# Side-chain chemistry of a minibinder against a tick zinc finger protein

A zinc finger offers a binder a small, largely polar surface, where serines and long basic side chains surround a few hydrophobic residues. The chemical problem is to cover those greasy patches while replacing the hydrogen bonds that nearby polar groups make with water. The target here is a putative zinc finger protein from *Ixodes scapularis*, possibly only one domain of it, and the binder is a helical protein of 94 residues. All structures and binding effects described here are inferred by computation, and none is measured.

Target sequence: MPYRCQMCGKGFKLSSSLKTHQRTHTGERPYKCETCGYRFTVVSNLIRHRRTHTNDKPFTCDKCSKAYSRNEDLLAHGRTHCRAAV

Starting binder sequence: PPYSERVFELLEELFEFLKKVFKRIISEGLADSEIIDLARLFQSEFENIIKRPRTKASKKLAYEILLEFANLLEEKMTDEEAEIAEKRIKEIEN

The two are predicted to dock like this:
Amino acid sequence: MPYRCQMCGKGFKLSSSLKTHQRTHTGERPYKCETCGYRFTVVSNLIRHRRTHTNDKPFTCDKCSKAYSRNEDLLAHGRTHCRAAV
Amino acid sequence: PPYSERVFELLEELFEFLKKVFKRIISEGLADSEIIDLARLFQSEFENIIKRPRTKASKKLAYEILLEFANLLEEKMTDEEAEIAEKRIKEIEN
Repeated sequence: MPYRCQMCGKGFKLSSSLKTHQRTHTGERPYKCETCGYRFTVVSNLIRHRRTHTNDKPFTCDKCSKAYSRNEDLLAHGRTHCRAAV
Repeated sequence: PPYSERVFELLEELFEFLKKVFKRIISEGLADSEIIDLARLFQSEFENIIKRPRTKASKKLAYEILLEFANLLEEKMTDEEAEIAEKRIKEIEN
């Protein structure tokens, strides 16, 4: 493990993994959602968060509030995957 | 601009390498559903970004997505795969 956090001793194989980990110590959140201003440590969380704001999931299940980008996915959800009514 | 095109070539080479690592991890049964879902998200997001005009902003976003893709796979990388990934990351940073 060539990269080591000097604050907690955790080791990493990649320099980028160390940098991302160090944000847990500094509180840095470089990724800002332009819609609501909420900030994230990692880009994957920003990407997933942005999908909650957009009309790219306009098809919402009335029972469990899951949202889908296509109507056919909502219909499939309602047929087999919605557990809220049990 | 010739330099920014070279950087995008390096980004695409890293992307192709990470996809190979991901395929191996799946084939060996080492990936849970969260790793699979996130890896597919990163692949889709990277592919969308490289279709955009090649700007400083799109380069930075594409690079950050690839770093997160690499970070996702790091624990399951072999030492050889990690060495190759780190070398390619260093080439992009320089």

In the starting model, binder helix 2 lies against target Ser44, Ile47 and Arg48. Helix 3 runs from target Tyr31, Val42 and Val43 to the stretch between Phe12 and Thr20, and helix 4 meets target Tyr3, Lys13 and Ser15. Every mutation is in the binder, and each variant is made from, and compared with, the best design so far.

## 1. Glu68Arg

Predicted binding is reduced by Glu68Arg. The original glutamate, in helix 3, rests against target Val42 and Val43, whereas the arginine variant cannot be placed reliably on the target. A longer, positive side chain may be hard to accommodate on this already basic surface. The starting design is kept.

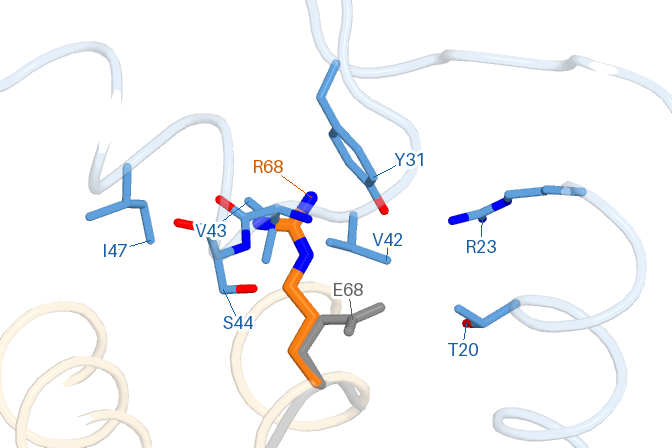
Glu68Arg is laid onto the earlier design's pose near target Val42, Val43 and Ser44, with the old side chain in gray, the new one in orange and target residues in blue. Dashes in these pictures mark polar contacts in a single prediction; the description keeps to bonds found in a majority of the models.

## 2. Glu74Ala

With Glu74Ala, predicted binding is essentially unchanged. The helix 3 glutamate touches target Phe12, Lys13 and Leu14, and hydrogen-bonds to Ser17 and the backbone of Lys13 and Leu14. Alanine retains only the contact with Leu14. These bonds may do little more than repay the cost of taking a carboxylate out of water. The mutation is not adopted.

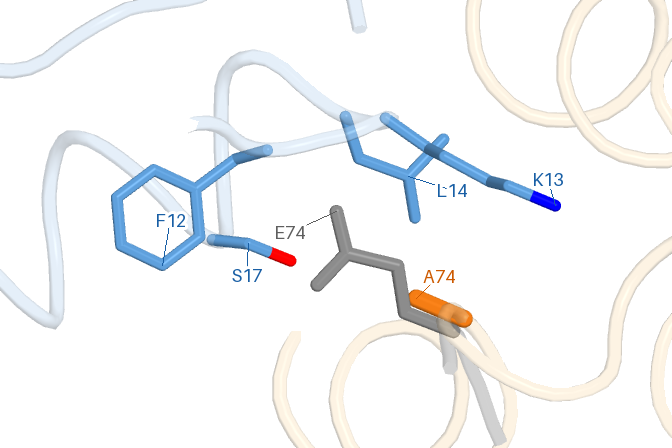
Glu74Ala is shown with target Phe12, Lys13, Leu14 and Ser17.

## 3. Leu30Lys + Leu41Phe + Ile49Thr + Glu64Ala

The variant Leu30Lys + Leu41Phe + Ile49Thr + Glu64Ala is a better predicted binder. In helix 2, Leu41 meets only target Ile47, while phenylalanine spreads across Ser44, Ile47 and Arg48. In helix 3, Ala64 keeps the glutamate's contact with target Tyr31 and adds Val43. Loop position 30 and helix 2 position 49 make no lasting contact before or after.

Elsewhere, binder Leu61 reaches target Ile47, Glu68 gains hydrogen bonds to the backbone of target Val43 and Ser44, and Leu38 leaves target Arg48. A broad ring and a small nonpolar side chain plausibly let the helices sit more snugly, although no single mutation can be credited. All four are carried forward.

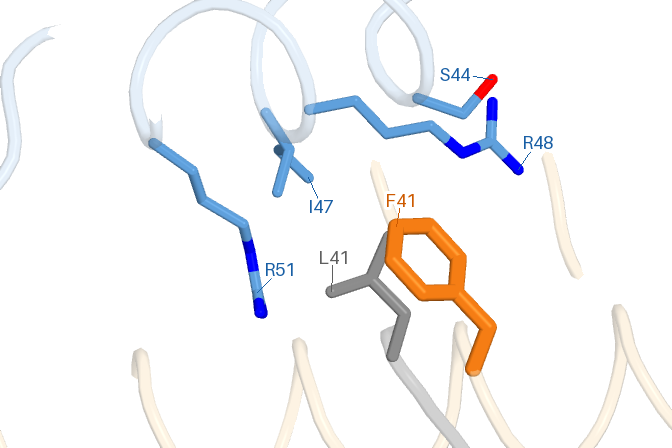
Leu41Phe is shown with target Ser44, Ile47, Arg48 and Arg51.

## 4. Pro1Ser

Pro1Ser improves predicted binding. Neither proline nor serine at the binder's amino terminus has any persistent contact with the target, so the contacts do not explain the gain. Ser1 joins the best design so far.

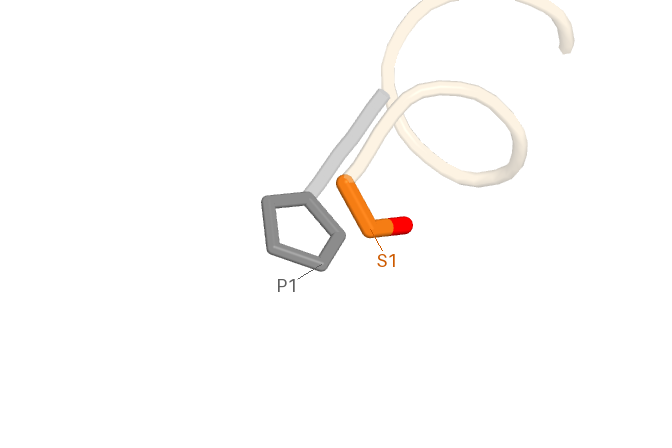
Pro1Ser is shown with no target residue close enough to draw.

## 5. Ser58Val

Ser58Val leaves predicted binding about the same. This helix 3 position does not engage the target with either side chain, so the added hydrophobic surface apparently has no partner to cover. Serine stays.

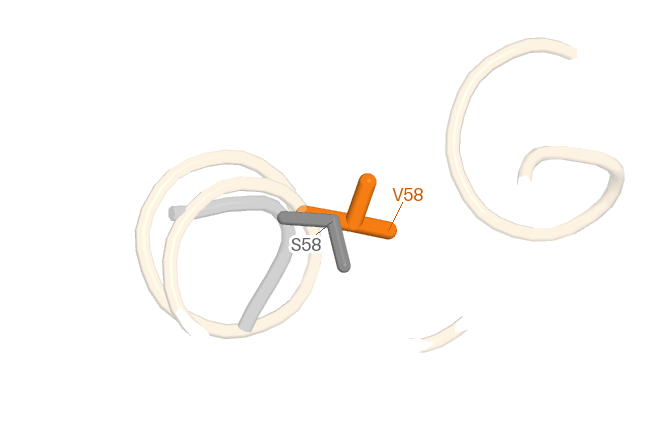
The close-up of Ser58Val has no target residue within range.

## 6. Lys60Glu

Predicted binding is little affected by Lys60Glu. A negative charge might be expected to suit a basic target, but neither residue at this helix 3 position forms a stable contact with it. Lysine is retained.

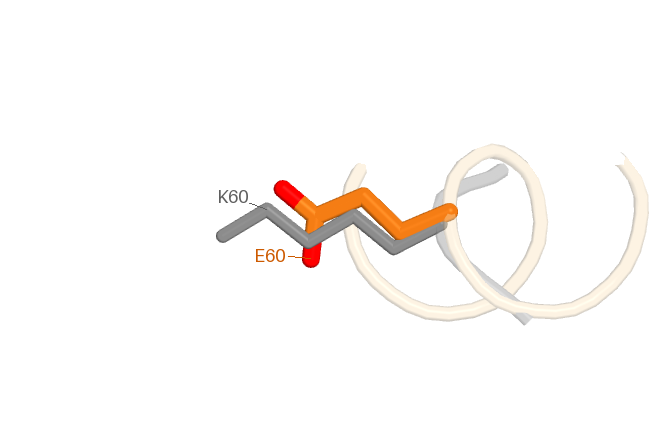
Lys60Glu is drawn without target residues, as none is near enough.

## 7. Ala85Lys

Ala85Lys makes a much poorer predicted binder. The alanine in helix 4 only grazes target Leu14, and with lysine no dependable arrangement of the complex emerges. The light contact may conceal a tight space, where a long, charged side chain would crowd the leucine and approach target Lys13. Ala85 is kept.

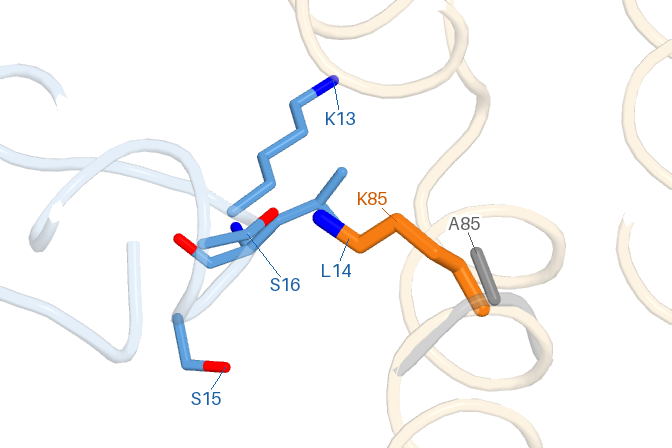
Ala85Lys is superimposed on the earlier design's pose beside target Lys13, Leu14, Ser15 and Ser16.

## 8. Ala64Met + Glu74Lys + Glu75Leu + Lys90Pro

Predicted binding is far weaker with Ala64Met + Glu74Lys + Glu75Leu + Lys90Pro. Beforehand, Ala64 sits against target Tyr31 and Val43, and Glu74 hydrogen-bonds to target Ser17 and the backbone of Lys13 and Leu14. Glu75 brushes target Lys13, while Lys90 brushes Tyr3 and Ser15. The variant's placement is too uncertain to assign new contacts.

Methionine may overfill its site, and proline may disrupt helix 4. Since alanine is tolerated at position 74, any harm there would more likely come from adding a positive charge near target Lys13 than from losing hydrogen bonds. These effects cannot be separated, and the set is discarded.

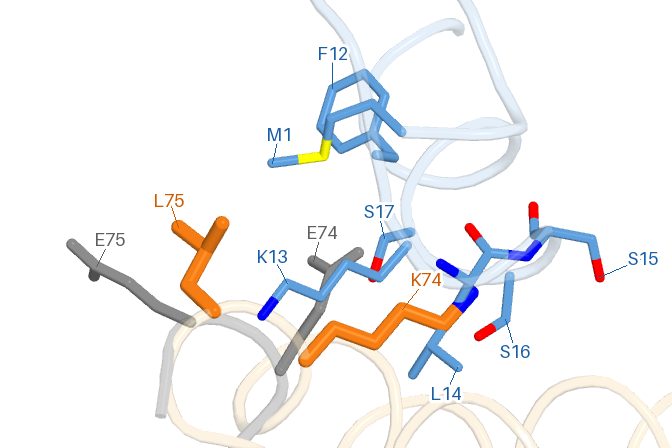
Glu74Lys and Glu75Leu are overlaid on the earlier design's pose near target Phe12, Lys13, Leu14 and Ser17.

## 9. Glu45Arg

Glu45Arg sharply reduces predicted binding. In the best design so far, this helix 2 glutamate leans on target Ile47 and forms a salt bridge with Arg51. The arginine variant has no credible binding mode. Charge reversal probably turns an attraction into a repulsion, and the glutamate remains.

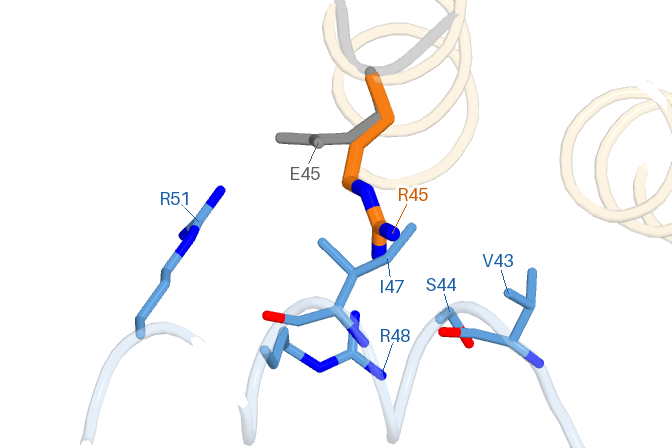
Glu45Arg is placed on the earlier design's pose with target Ile47, Arg48 and Arg51.

## 10. Glu68Ile

Predicted binding is greatly reduced by Glu68Ile. Besides touching target Val42 and Val43, the glutamate now hydrogen-bonds to the Ser44 side chain and the backbone of Val43 and Ser44. With isoleucine, the complex cannot be modelled with confidence.

The neighboring valines make the site look hydrophobic, but they lie at the start of a target helix, where exposed backbone NH groups favor a hydrogen-bond acceptor. Neither isoleucine nor arginine offers one in its side chain, which could explain both results. Glu68 stays.

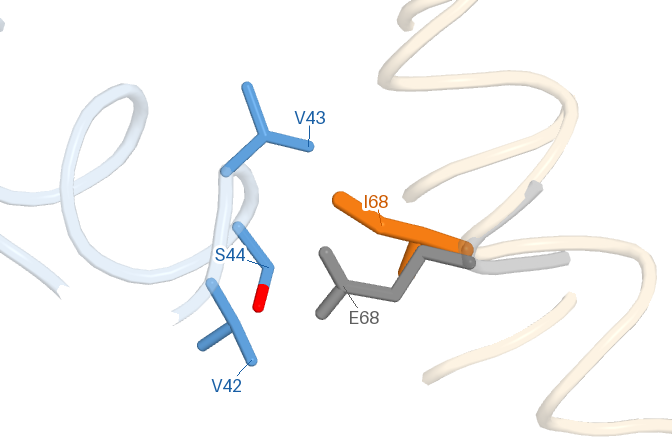
Glu68Ile is laid onto the earlier design's pose beside target Val42, Val43 and Ser44.

## 11. Phe42Leu

Phe42Leu gives much stronger predicted binding. The helix 2 phenylalanine rests on target Ser44, whereas leucine only skims it, and binder Leu67 also loses its firm contact with target Ser16. Diminished contact does not account for the gain. The smaller side chain might let the binder's helices settle more comfortably, but that is conjecture. Leu42 is carried forward.

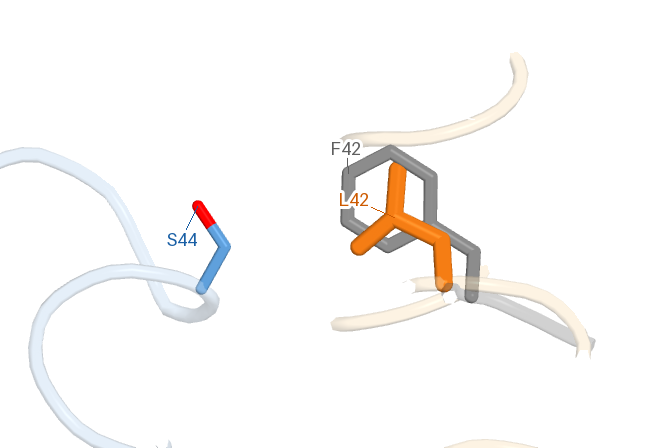
Phe42Leu is shown next to target Ser44.

## 12. Glu45Pro + Leu61Trp + Asn71Phe + Asp79Glu

The combination Glu45Pro + Leu61Trp + Asn71Phe + Asp79Glu is a poorer predicted binder. Pro45 still touches target Ile47 but loses the salt bridge to Arg51. In helix 3, Trp61 extends the leucine's contact with target Ile47 to Val43, Leu46 and Arg50. Phe71 lies against target Ser17 and Thr20, without the asparagine's hydrogen bonds to Ser16, Ser17 and Thr20. Position 79, in helix 4, loses its faint contact with target Lys13.

Binder Phe41, Leu42 and Leu67 gain contacts with target Arg51, Ser44 and Ser16, respectively. The extra packing seemingly fails to offset the lost polar pairings or a proline within helix 2, though the individual effects are unresolved. None of these mutations is kept.

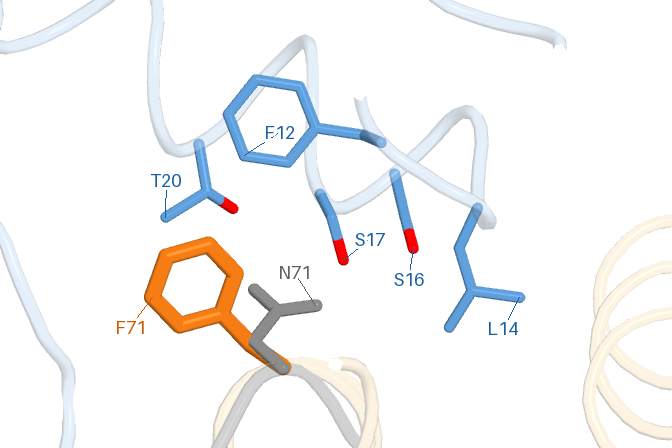
Asn71Phe is shown with target Ser16, Ser17 and Thr20.

## 13. Leu67Phe

Predicted binding is weaker with Leu67Phe. Leucine in helix 3 makes only marginal contact with target Ser16, while phenylalanine presses against it, and binder Glu74 gains a hydrogen bond to target Ser17. The added contacts do not explain the decline, although a small polar serine may be a poor partner for a bulky ring. Leucine is retained.

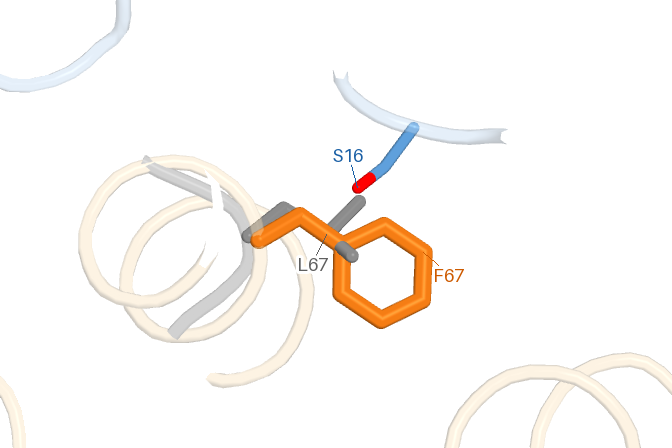
Leu67Phe is shown beside target Ser16.

## 14. Ser27Lys

Ser27Lys has no appreciable effect on predicted binding. Both side chains at this helix 1 position stay clear of the target, suggesting that positive charge is tolerable away from the interface. The mutation is not taken forward.

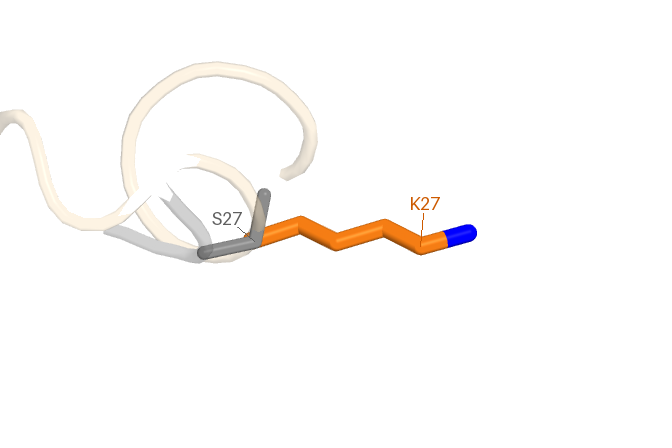
Ser27Lys appears with no target residue in drawing range.

## 15. Phe41Tyr + Glu45Gly + Leu61Ile + Glu86Ala

Predicted binding is strongly reduced by Phe41Tyr + Glu45Gly + Leu61Ile + Glu86Ala. Tyr41 trades the contact with target Ser44 for Arg51 and hydrogen-bonds to the backbone of Ile47 and Arg48. Gly45 loses the salt bridge to target Arg51 and hardly reaches Ile47. Position 61 shifts from target Ile47 to Val43, which binder Ile65 also meets. In helix 4, Ala86 merely grazes target Leu14, giving up the glutamate's hydrogen bonds to Tyr3 and Ser15.

Binder Asn71 also loses its bonds to target Ser16, Thr20 and the Ser17 backbone, although Glu74 gains one to Ser17. Binder Arg52 comes close to the like-charged target Arg50. Losing polar anchors at both ends of the interface is a plausible cause, but no one mutation is isolated. The variant is set aside.

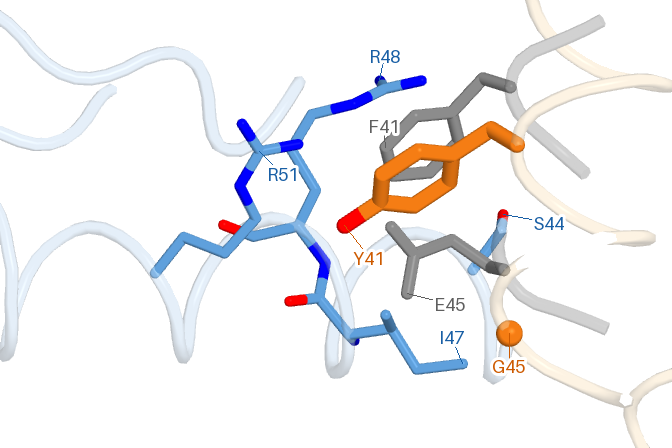
Phe41Tyr and Glu45Gly are shown with target Ser44, Ile47, Arg48 and Arg51.

## 16. Glu75Asp

Predicted binding is practically unchanged by Glu75Asp. Both acids at this helix 3 position make only glancing contact with target Lys13, so shortening the side chain while conserving its charge appears to matter little. Glu75 stays.

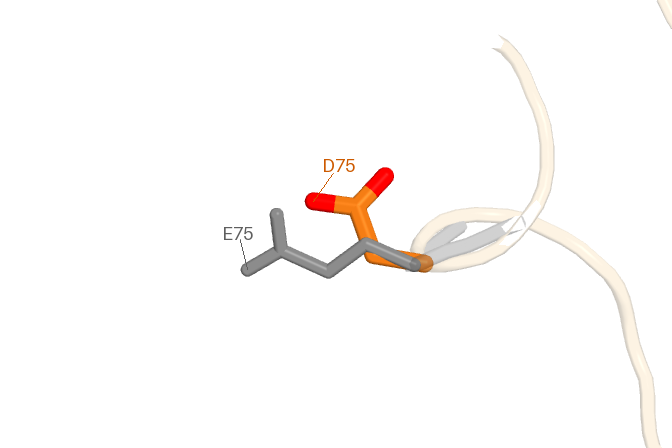
Glu75Asp is shown with no target residue near enough to include.

## The final design and what the target favors

The best design overall is variant 11, which carries Pro1Ser + Leu30Lys + Leu41Phe + Phe42Leu + Ile49Thr + Glu64Ala. Its predicted binding is much stronger than that of the starting design, and its interface is modelled with confidence.

Final binder sequence: SPYSERVFELLEELFEFLKKVFKRIISEGKADSEIIDLARFLQSEFENTIKRPRTKASKKLAYAILLEFANLLEEKMTDEEAEIAEKRIKEIEN

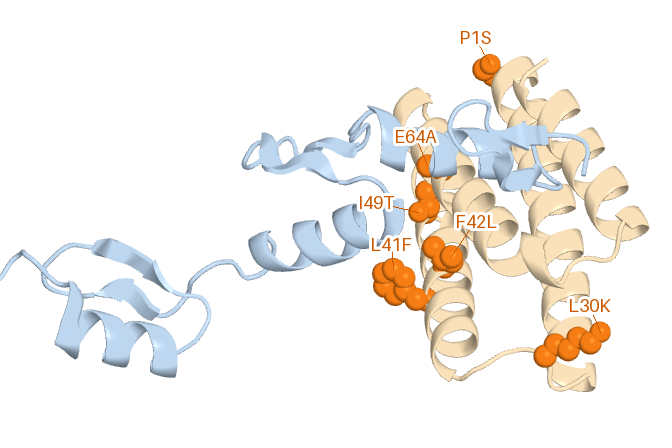
The whole final complex is shown with the target in pale blue, the binder in pale orange and side chains that differ from the start as orange spheres.

The predictions favor a nonpolar patch flanked by well-placed polar groups. Binder Phe41, Leu61 and Ile65 cover target Ile47, while the small Ala64 fits against Tyr31 and Val43. The clearest preferences are for an acid at position 68, capping the target backbone at Val43 and Ser44, and another at position 45, facing target Arg51.

Binder Asn71 bonds to target Ser16, Ser17 and Thr20, and Glu86 to Tyr3 and Ser15. Both seem worth keeping, although they are replaced only in combination with other mutations. Binder Glu74, Met77 and Ala82 meet the target loop at Lys13 and Leu14, where position 74 also tolerates alanine.

The predictions also favor alanine over lysine at position 85, leucine over phenylalanine at 42 and 67, and serine over proline at 1, the last for no evident reason. They argue against positive charge at positions 45, 68 and 85, against a hydrophobic replacement for Glu68, and against adding bulk simply to enlarge the contact surface.